Student: The target is an MmcQ-like protein from the Bacteroidota/Chlorobiota group: MNIEELREFCLSLKASEESFPFDDNILVFSVKGKMFCLVNITKYEFINIKCDPEEAVELREQYAEVTPGWHMNKKHWNSVQINGKISDKLLRKWIFNSYELVVKRLPKKVQEELF

The starting nanobody, numbered sequentially like the target, is: QVQLVESGGGLVQPGGSLRLSCAASGFEFDLDTFLGMGWFRQAPGQGLEAVAAITLGSRLKYYADSVKGRFTISRDNSKNTLYLQMNSLRAEDTAVYYCAASRVVSLRRRSAYDYWGQGTLVTVSS

Structure prediction before any mutation:
């Protein structure tokens, strides 16, 4: 998955927005101000995504490419390498799971306005 | 081509239960493609009504107020199957039930659903 494909998928998610809230290198995808995917576009080596704490540990055990979230809360975030070993299908699934987790915690009225 | 095939409809008495299944298949079928799936129904002479919907990861769900507490939606992505467990059935639940799938995140909005099954009839009668 290249950066253009990553952007296309993340921005296809309802109310998703991209921004550079930290510096010019870190692209962040958010929904209603809550981050669900981060990537360094200059290096483009891995993405940071949210995950259920138990699933996060299981994925790290199953995939060498999955590690505790770099510079993120390691209980809730994983880093996933973009080196071709993790399929695009699986990357999209994990990104969407991150988006779902973030949306689930929005106020119910906001969820109803989105869907 | 994506195909959605409903099953499990039939005749049942008020207070009874049915489980609807929707098998998804196709040459280009890809589970990550359908971010939303749902059940819609149409009673004779009525418009199409959203009944229940679920997202790919099963974390976001929708139920119509008329079915909350009685119906449960689920999906088994390993079997490419969507389910609707219908308990405490009432005469007003009589309708043709349609399975639908969407490439975008959608729950109740029928215009976001591009793939539809042929429907299965549920009749609730004494």
């Amino acid at each position: 998955m290249n950066i253009e494909e990553l952007r296309e998928f993340c921005l296809s998610l309802k109310a998703s927005e991209e921004s550079f809230p930290f510096d010019d290198n870190i692209l962040v995808f958010s929904v209603k101000g809550k981050m669900f995917c981060l990537v360094n576009i200059t290096k483009y080596e891995f993405i940071n995504i949210k995950c259920d704490p138990e699933e996060a540990v299981e994925l790290r055990e199953q995939y060498a490419e999955v590690t505790p979230g770099w510079h993120m809360n390691k209980k809730h975030w994983n880093s996933v390498q973009i080196n071709g070993k993790i399929s695009d299908k699986l990357l999209r699934k994990w990104i969407f799971n991150s988006y779902e987790l973030v949306v689930k915690r929005l106020p119910k009225k906001v969820q109803e306005e989105l869907f | 081509q994506v195909q959605l095939v409903e099953s499990g409809g039939g005749l049942v008495q008020p207070g009874g239960s049915l489980r609807l299944s929707c098998a998804a298949s196709g040459f280009e079928f890809d589970l990550d493609t359908f971010l939303g799936m749902g059940w819609f129904r149409q009673a004779p002479g009525q418009g199409l009504e959203a009944v229940a919907a679920i997202t790919l990861g099963s974390r976001l769900k929708y139920y119509a107020d008329s079915v909350k507490g009685r119906f449960t939606i689920s999906r088994d992505n390993s079997k490419n199957t969507l389910y609707l467990q219908m308990n405490s059935l009432r005469a007003e639940d009589t309708a043709v039930y349609y399975c639908a799938a969407s490439r975008v995140v959608s729950l109740r909005r029928r215009s976001a659903y591009d793939y539809w099954g042929q429907g299965t009839l549920v009749t609730v009668s004494s």

Tutor: None of these binders has been made or tested, so all structures and binding effects are computed rather than measured.

Student: What does p.Asp32Glu/p.Thr55Ser/p.Arg59Ile do to the nanobody?

Tutor: It ranks better and becomes the best design so far. In CDR1, Asp32 rests against target Lys89, whereas the longer Glu32 forms a salt bridge with target Lys93. In CDR2, Ser55 keeps the hydrogen bond to target Glu100 but loses threonine's contact with Phe96. Ile59 gives up arginine's salt bridges to target Asp52, Glu55 and Glu100, and lies against Glu100, Leu101 and Lys104. The changes arrive together, so none can take the credit alone.

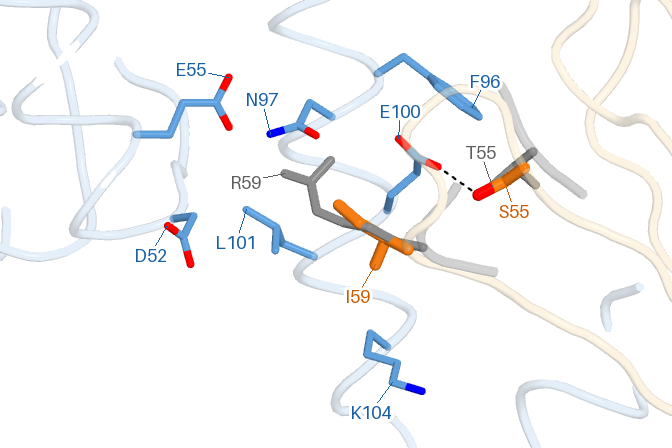
Changes p.Arg59Ile/p.Thr55Ser, with old side chains in gray, new ones in orange, and target residues including Phe96, Glu100 and Lys104 in blue. The close-ups each come from a single predicted structure, whose polar contacts are dashed; the description keeps to bonds found in a majority of the models.

Student: How does p.Leu35Ile fare on that background?

Tutor: Predicted binding is far weaker, and leucine stays. Leu35 in CDR1 sits against target Phe96, but with isoleucine the binder cannot be placed reliably. Both are hydrophobic and equal in size, so branching nearer the backbone may spoil the fit.

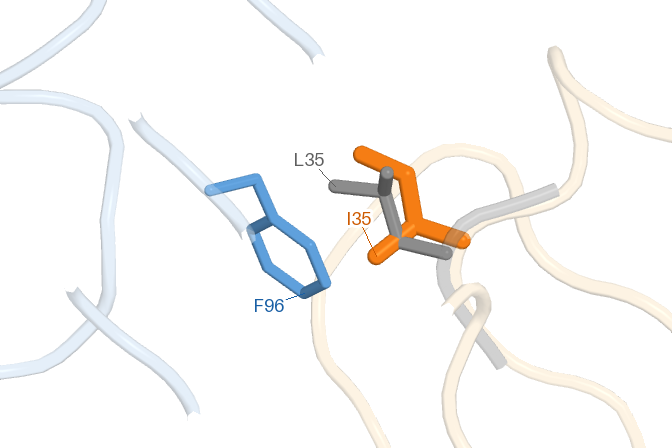
Change p.Leu35Ile beside target Phe96.

Student: What about p.Ser58Ala/p.Leu60Lys/p.Arg108Ile?

Tutor: This variant ranks far worse and is dropped. Beforehand, Ser58 grazes target Glu100, Leu60 nestles against target Glu100, Val103 and Lys104, and Arg108 in CDR3 hydrogen-bonds to the backbone of target Glu112. The variant has no dependable bound model. Putting lysine on a partly nonpolar patch beside a target lysine could be costly, but that change is not isolated.

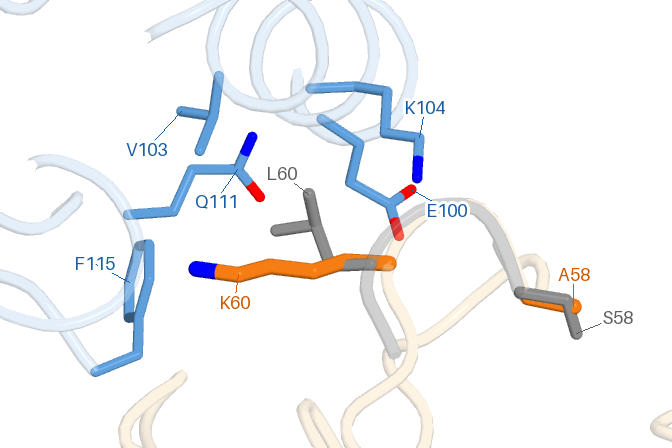
Changes p.Leu60Lys/p.Ser58Ala laid onto the earlier pose, near target Glu100, Val103 and Lys104.

Student: And p.Leu107Phe, in CDR3?

Tutor: The modelled interface improves greatly, making this the best design so far. Leu107 touches only target Phe115. Phe107 spreads across target Gln111, Glu112 and Phe115, with a hydrogen bond between its backbone and that of Phe115. Binder Lys61 also gains a backbone hydrogen bond to target Lys108, and binder Tyr62 meets target Glu112, although binder Glu32 loses its salt bridge. The broad ring probably fills this surface more fully and helps seat CDR2.

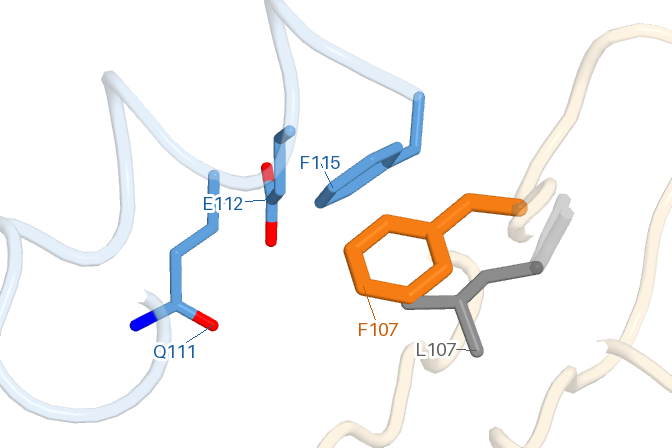
Change p.Leu107Phe with target Gln111, Glu112 and Phe115.

Student: What happens with p.Asp30Leu/p.Leu35Phe/p.Ser106Ile?

Tutor: It underperforms badly in silico and is set aside. Asp30 normally pairs with target Lys89, Leu35 contacts target Phe96, and Ser106 just brushes target Phe115. The new contacts are too uncertain to describe. Leucine cannot make the salt bridge, and a ring at binder position 35 may crowd its partner, but the blame cannot be divided.

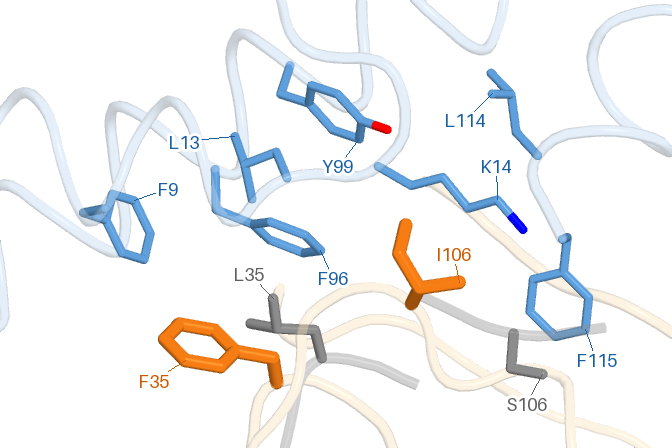
Changes p.Leu35Phe/p.Ser106Ile amid target residues including Phe96, Tyr99 and Phe115.

Student: Does p.Ile59Leu make a difference?

Tutor: It ranks about the same, so Ile59 remains. Both side chains lie against target Glu100, Leu101 and Lys104, and leucine adds a backbone hydrogen bond to Lys104 without evident benefit. This site seems less particular about shape than binder position 35.

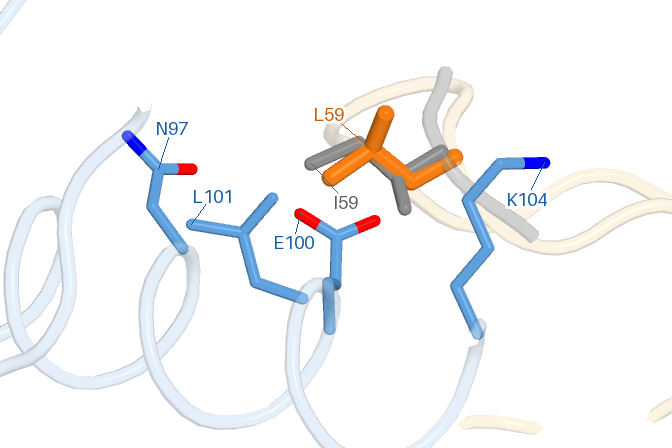
Change p.Ile59Leu near target Glu100, Leu101 and Lys104.

Student: How about p.Leu31Phe/p.Lys61Thr/p.Ser106Thr?

Tutor: Predicted binding is stronger, and all three changes are carried forward. Leu31 skims target Lys89, while Phe31 has no lasting target contact. Thr61 keeps the backbone hydrogen bond to target Lys108, and Thr106, like serine, hardly reaches target Phe115. Elsewhere, binder Glu32 regains its salt bridge with target Lys93. That may help, but the changed residues' own contacts do not explain the gain.

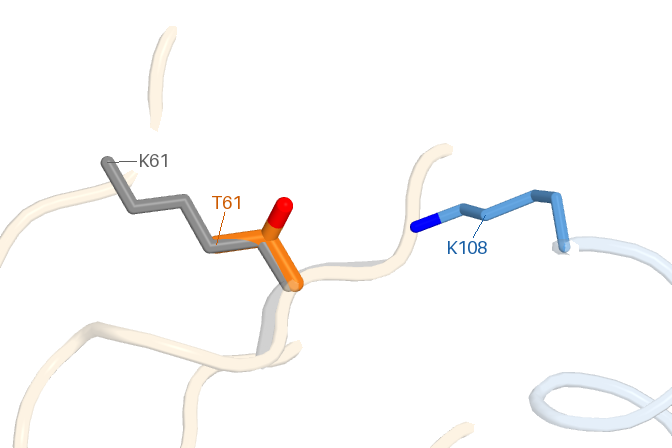
Change p.Lys61Thr beside target Lys108.

Student: What does p.Glu32Trp do?

Tutor: The modelled interface deteriorates, so Glu32 is kept. Glutamate both lies along target Lys93 and pairs with its charge. Tryptophan touches target Lys89 and Lys93 but cannot form a salt bridge, which suggests that added bulk does not make up for lost charge here.

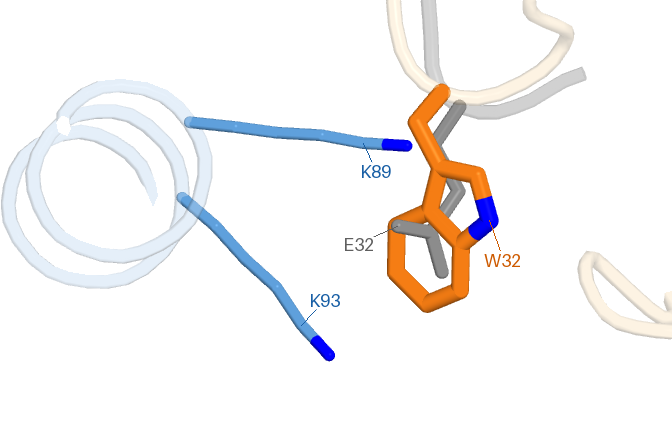
Change p.Glu32Trp with target Lys89 and Lys93.

Student: And going back to arginine with p.Ile59Arg?

Tutor: Predicted binding is essentially unchanged, and Ile59 stays. Arginine loses the contact with target Lys104 but recovers salt bridges to target Asp52, Glu55 and Glu100 and a hydrogen bond to Asn97. The cost of stripping water from charged groups may cancel those attractions, leaving arginine level with isoleucine and leucine.

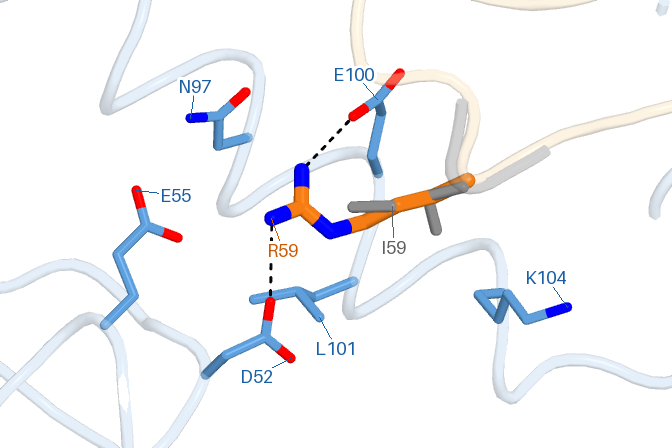
Change p.Ile59Arg near target Asp52, Glu55, Asn97 and Glu100.

Student: Where does p.Gly57Lys/p.Ser58Glu/p.Phe107Asn land?

Tutor: It ranks far below the best design so far and is discarded. In that design, Gly57 hydrogen-bonds through its backbone to target Glu100, Ser58 grazes the same residue, and Phe107 covers target Gln111, Glu112 and Phe115. No trustworthy arrangement emerges for the variant. Losing the ring is a plausible cause, as is replacing a flexible glycine or bringing an acid near target Glu100.

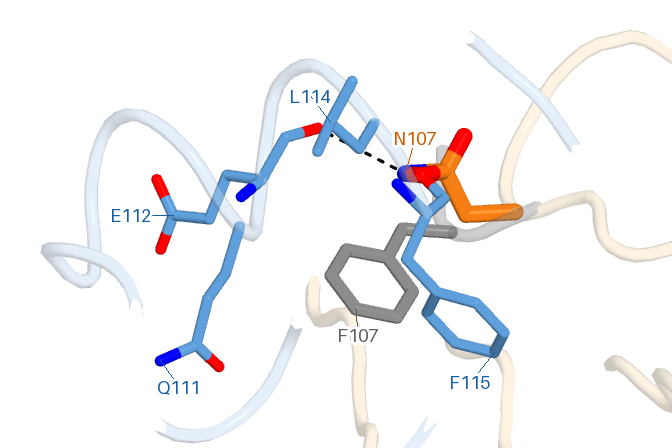
Change p.Phe107Asn with target Gln111, Glu112 and Phe115.

Student: What comes of p.Glu32Asp/p.Gly57Arg/p.Ile59Arg?

Tutor: Predicted binding is much weaker, and nothing is kept. Asp32 retains the salt bridge to target Lys93 but no longer lies along it. Arg57 keeps the backbone bond to target Glu100 and adds a salt bridge to Glu55, while Arg59 pairs with target Asp52 and Glu100. Binder Leu60 loses touch with target Phe115. These contacts hardly explain so large a drop. Since Arg59 alone is neutral, suspicion falls on the other changes or on crowding two arginines together.

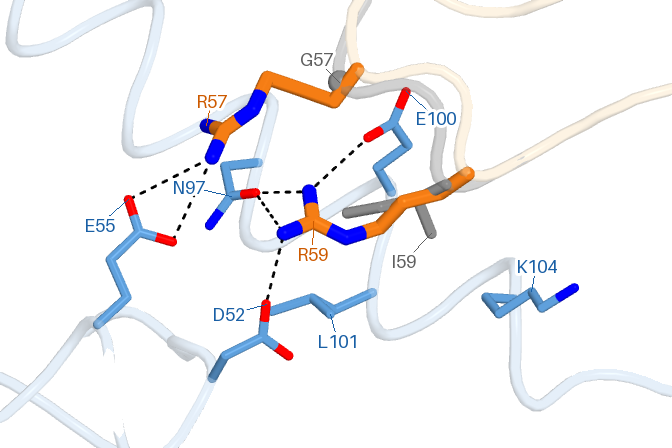
Changes p.Ile59Arg/p.Gly57Arg near target Asp52, Glu55, Asn97 and Glu100.

Student: And p.Asp30Thr/p.Glu32Asp/p.Tyr113Phe?

Tutor: The variant underperforms in silico and is not adopted. Before, Asp30 and Glu32 pair with target Lys89 and Lys93, respectively. Now Thr30 scarcely meets target Lys89, and Asp32 switches to that lysine, leaving Lys93 without its partner. Binder position 113 has no stable target contact either way. Engaging both lysines may therefore matter.

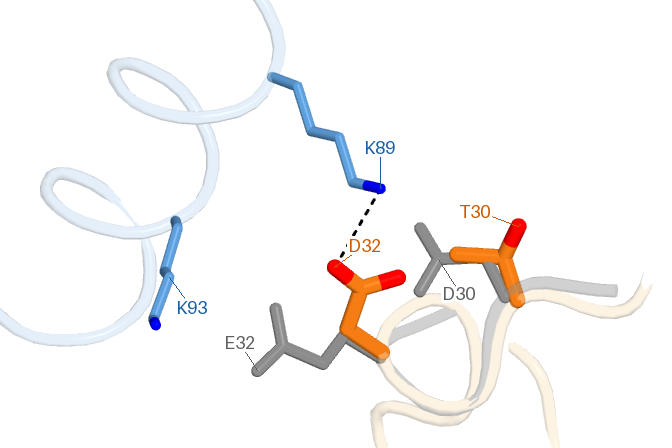
Changes p.Glu32Asp/p.Asp30Thr with target Lys89 and Lys93.

Student: How does p.Ser58Glu/p.Leu60Val/p.Tyr62Arg compare?

Tutor: It ranks far worse, so CDR2 stays as it is. Ser58 lies at the edge of target Glu100, Leu60 contacts target Glu100, Val103, Lys104 and Phe115, and Tyr62 leans on target Glu112. The variant's placement is uncertain, so I can only infer that valine may be too short, glutamate may be repelled, or the tyrosine ring may be missed.

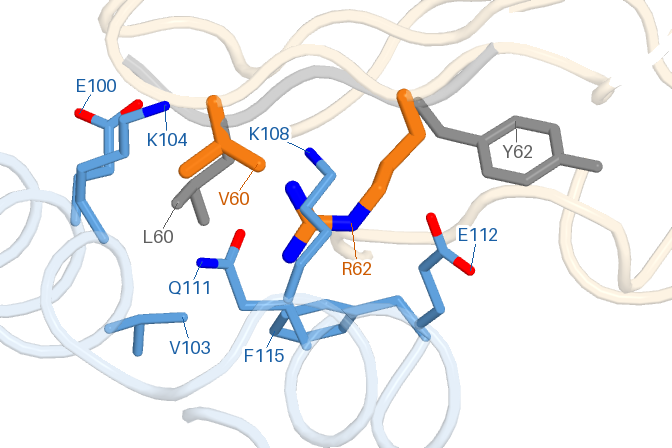
Changes p.Leu60Val/p.Tyr62Arg laid onto the earlier pose, near target Val103, Lys104, Glu112 and Phe115.

Student: What if p.Phe107Leu restores the original leucine?

Tutor: The modelled interface deteriorates, and Phe107 is retained. Leucine still touches target Phe115 but loses the backbone bond to it, along with the contacts to target Gln111 and Glu112. Binder Leu60, Thr61 and Tyr62 also lose contacts, supporting the idea that the ring helps hold CDR2 against the target.

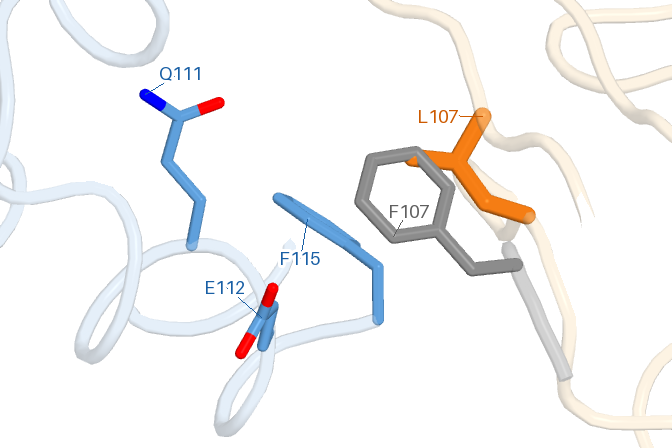
Change p.Phe107Leu beside target Gln111, Glu112 and Phe115.

Student: What about p.Asp30Gly/p.Leu56Phe/p.Thr106Arg?

Tutor: It underperforms in silico by a wide margin and is dropped. Gly30 forfeits the salt bridge to target Lys89, and binder Glu32 disengages from target Lys93. Phe56 meets target Phe96, as leucine does. Where Thr106 brushes target Phe115, Arg106 brings a positive charge near target Lys14, although binder Arg109 is no longer close to that lysine. The lost salt bridges probably contribute, but no change is isolated.

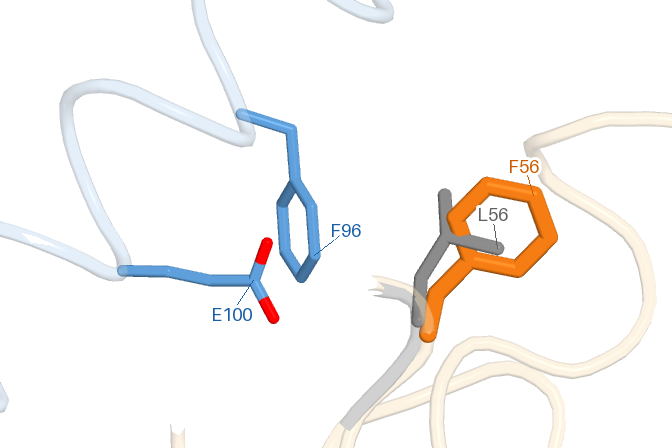
Change p.Leu56Phe with target Phe96 and Glu100.

Student: Which design is best overall?

Tutor: The one carrying p.Leu31Phe/p.Asp32Glu/p.Thr55Ser/p.Arg59Ile/p.Lys61Thr/p.Ser106Thr/p.Leu107Phe. It ranks far better than the start, and its interface is predicted with confidence.

Its sequence is: QVQLVESGGGLVQPGGSLRLSCAASGFEFDFETFLGMGWFRQAPGQGLEAVAAISLGSILTYYADSVKGRFTISRDNSKNTLYLQMNSLRAEDTAVYYCAASRVVTFRRRSAYDYWGQGTLVTVSS

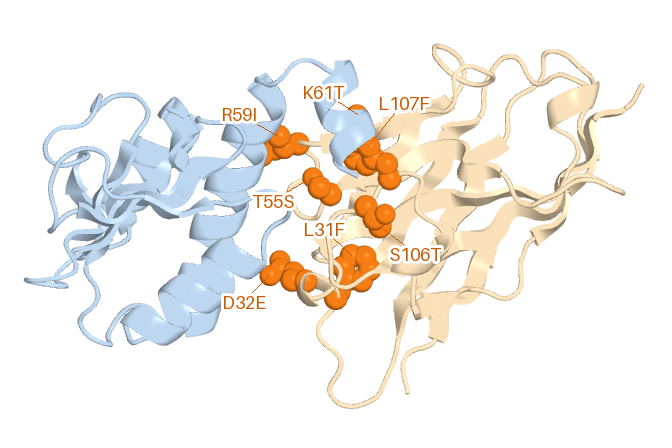
The whole final complex, with the target in pale blue, the binder in pale orange and side chains that differ from the start as orange spheres.

Student: So what does this target want from a binder?

Tutor: The predictions favor well-fitted hydrophobic contacts supported by salt bridges. The clearest preferences are phenylalanine at binder position 107, against target Gln111, Glu112 and Phe115, and leucine at 35, against target Phe96. Binder Leu56, Leu60 and Val105 complete the nonpolar cover over target Phe96, Val103 and Phe115, and binder Tyr62 rests on target Glu112, though their separate contributions are unknown.

The predictions also favor the binder's acidic Asp30 and Glu32 facing target Lys89 and Lys93, and its small Ser55 and Gly57 hydrogen-bonding to target Glu100. Binder position 59 accepts isoleucine, leucine or arginine about equally.

They argue against isoleucine at binder position 35, a smaller side chain at 107, and trading the acids for neutral residues. More tentatively, since the evidence comes from combined changes, they disfavor replacing binder Leu60 or adding charges at positions 57, 58 and 106.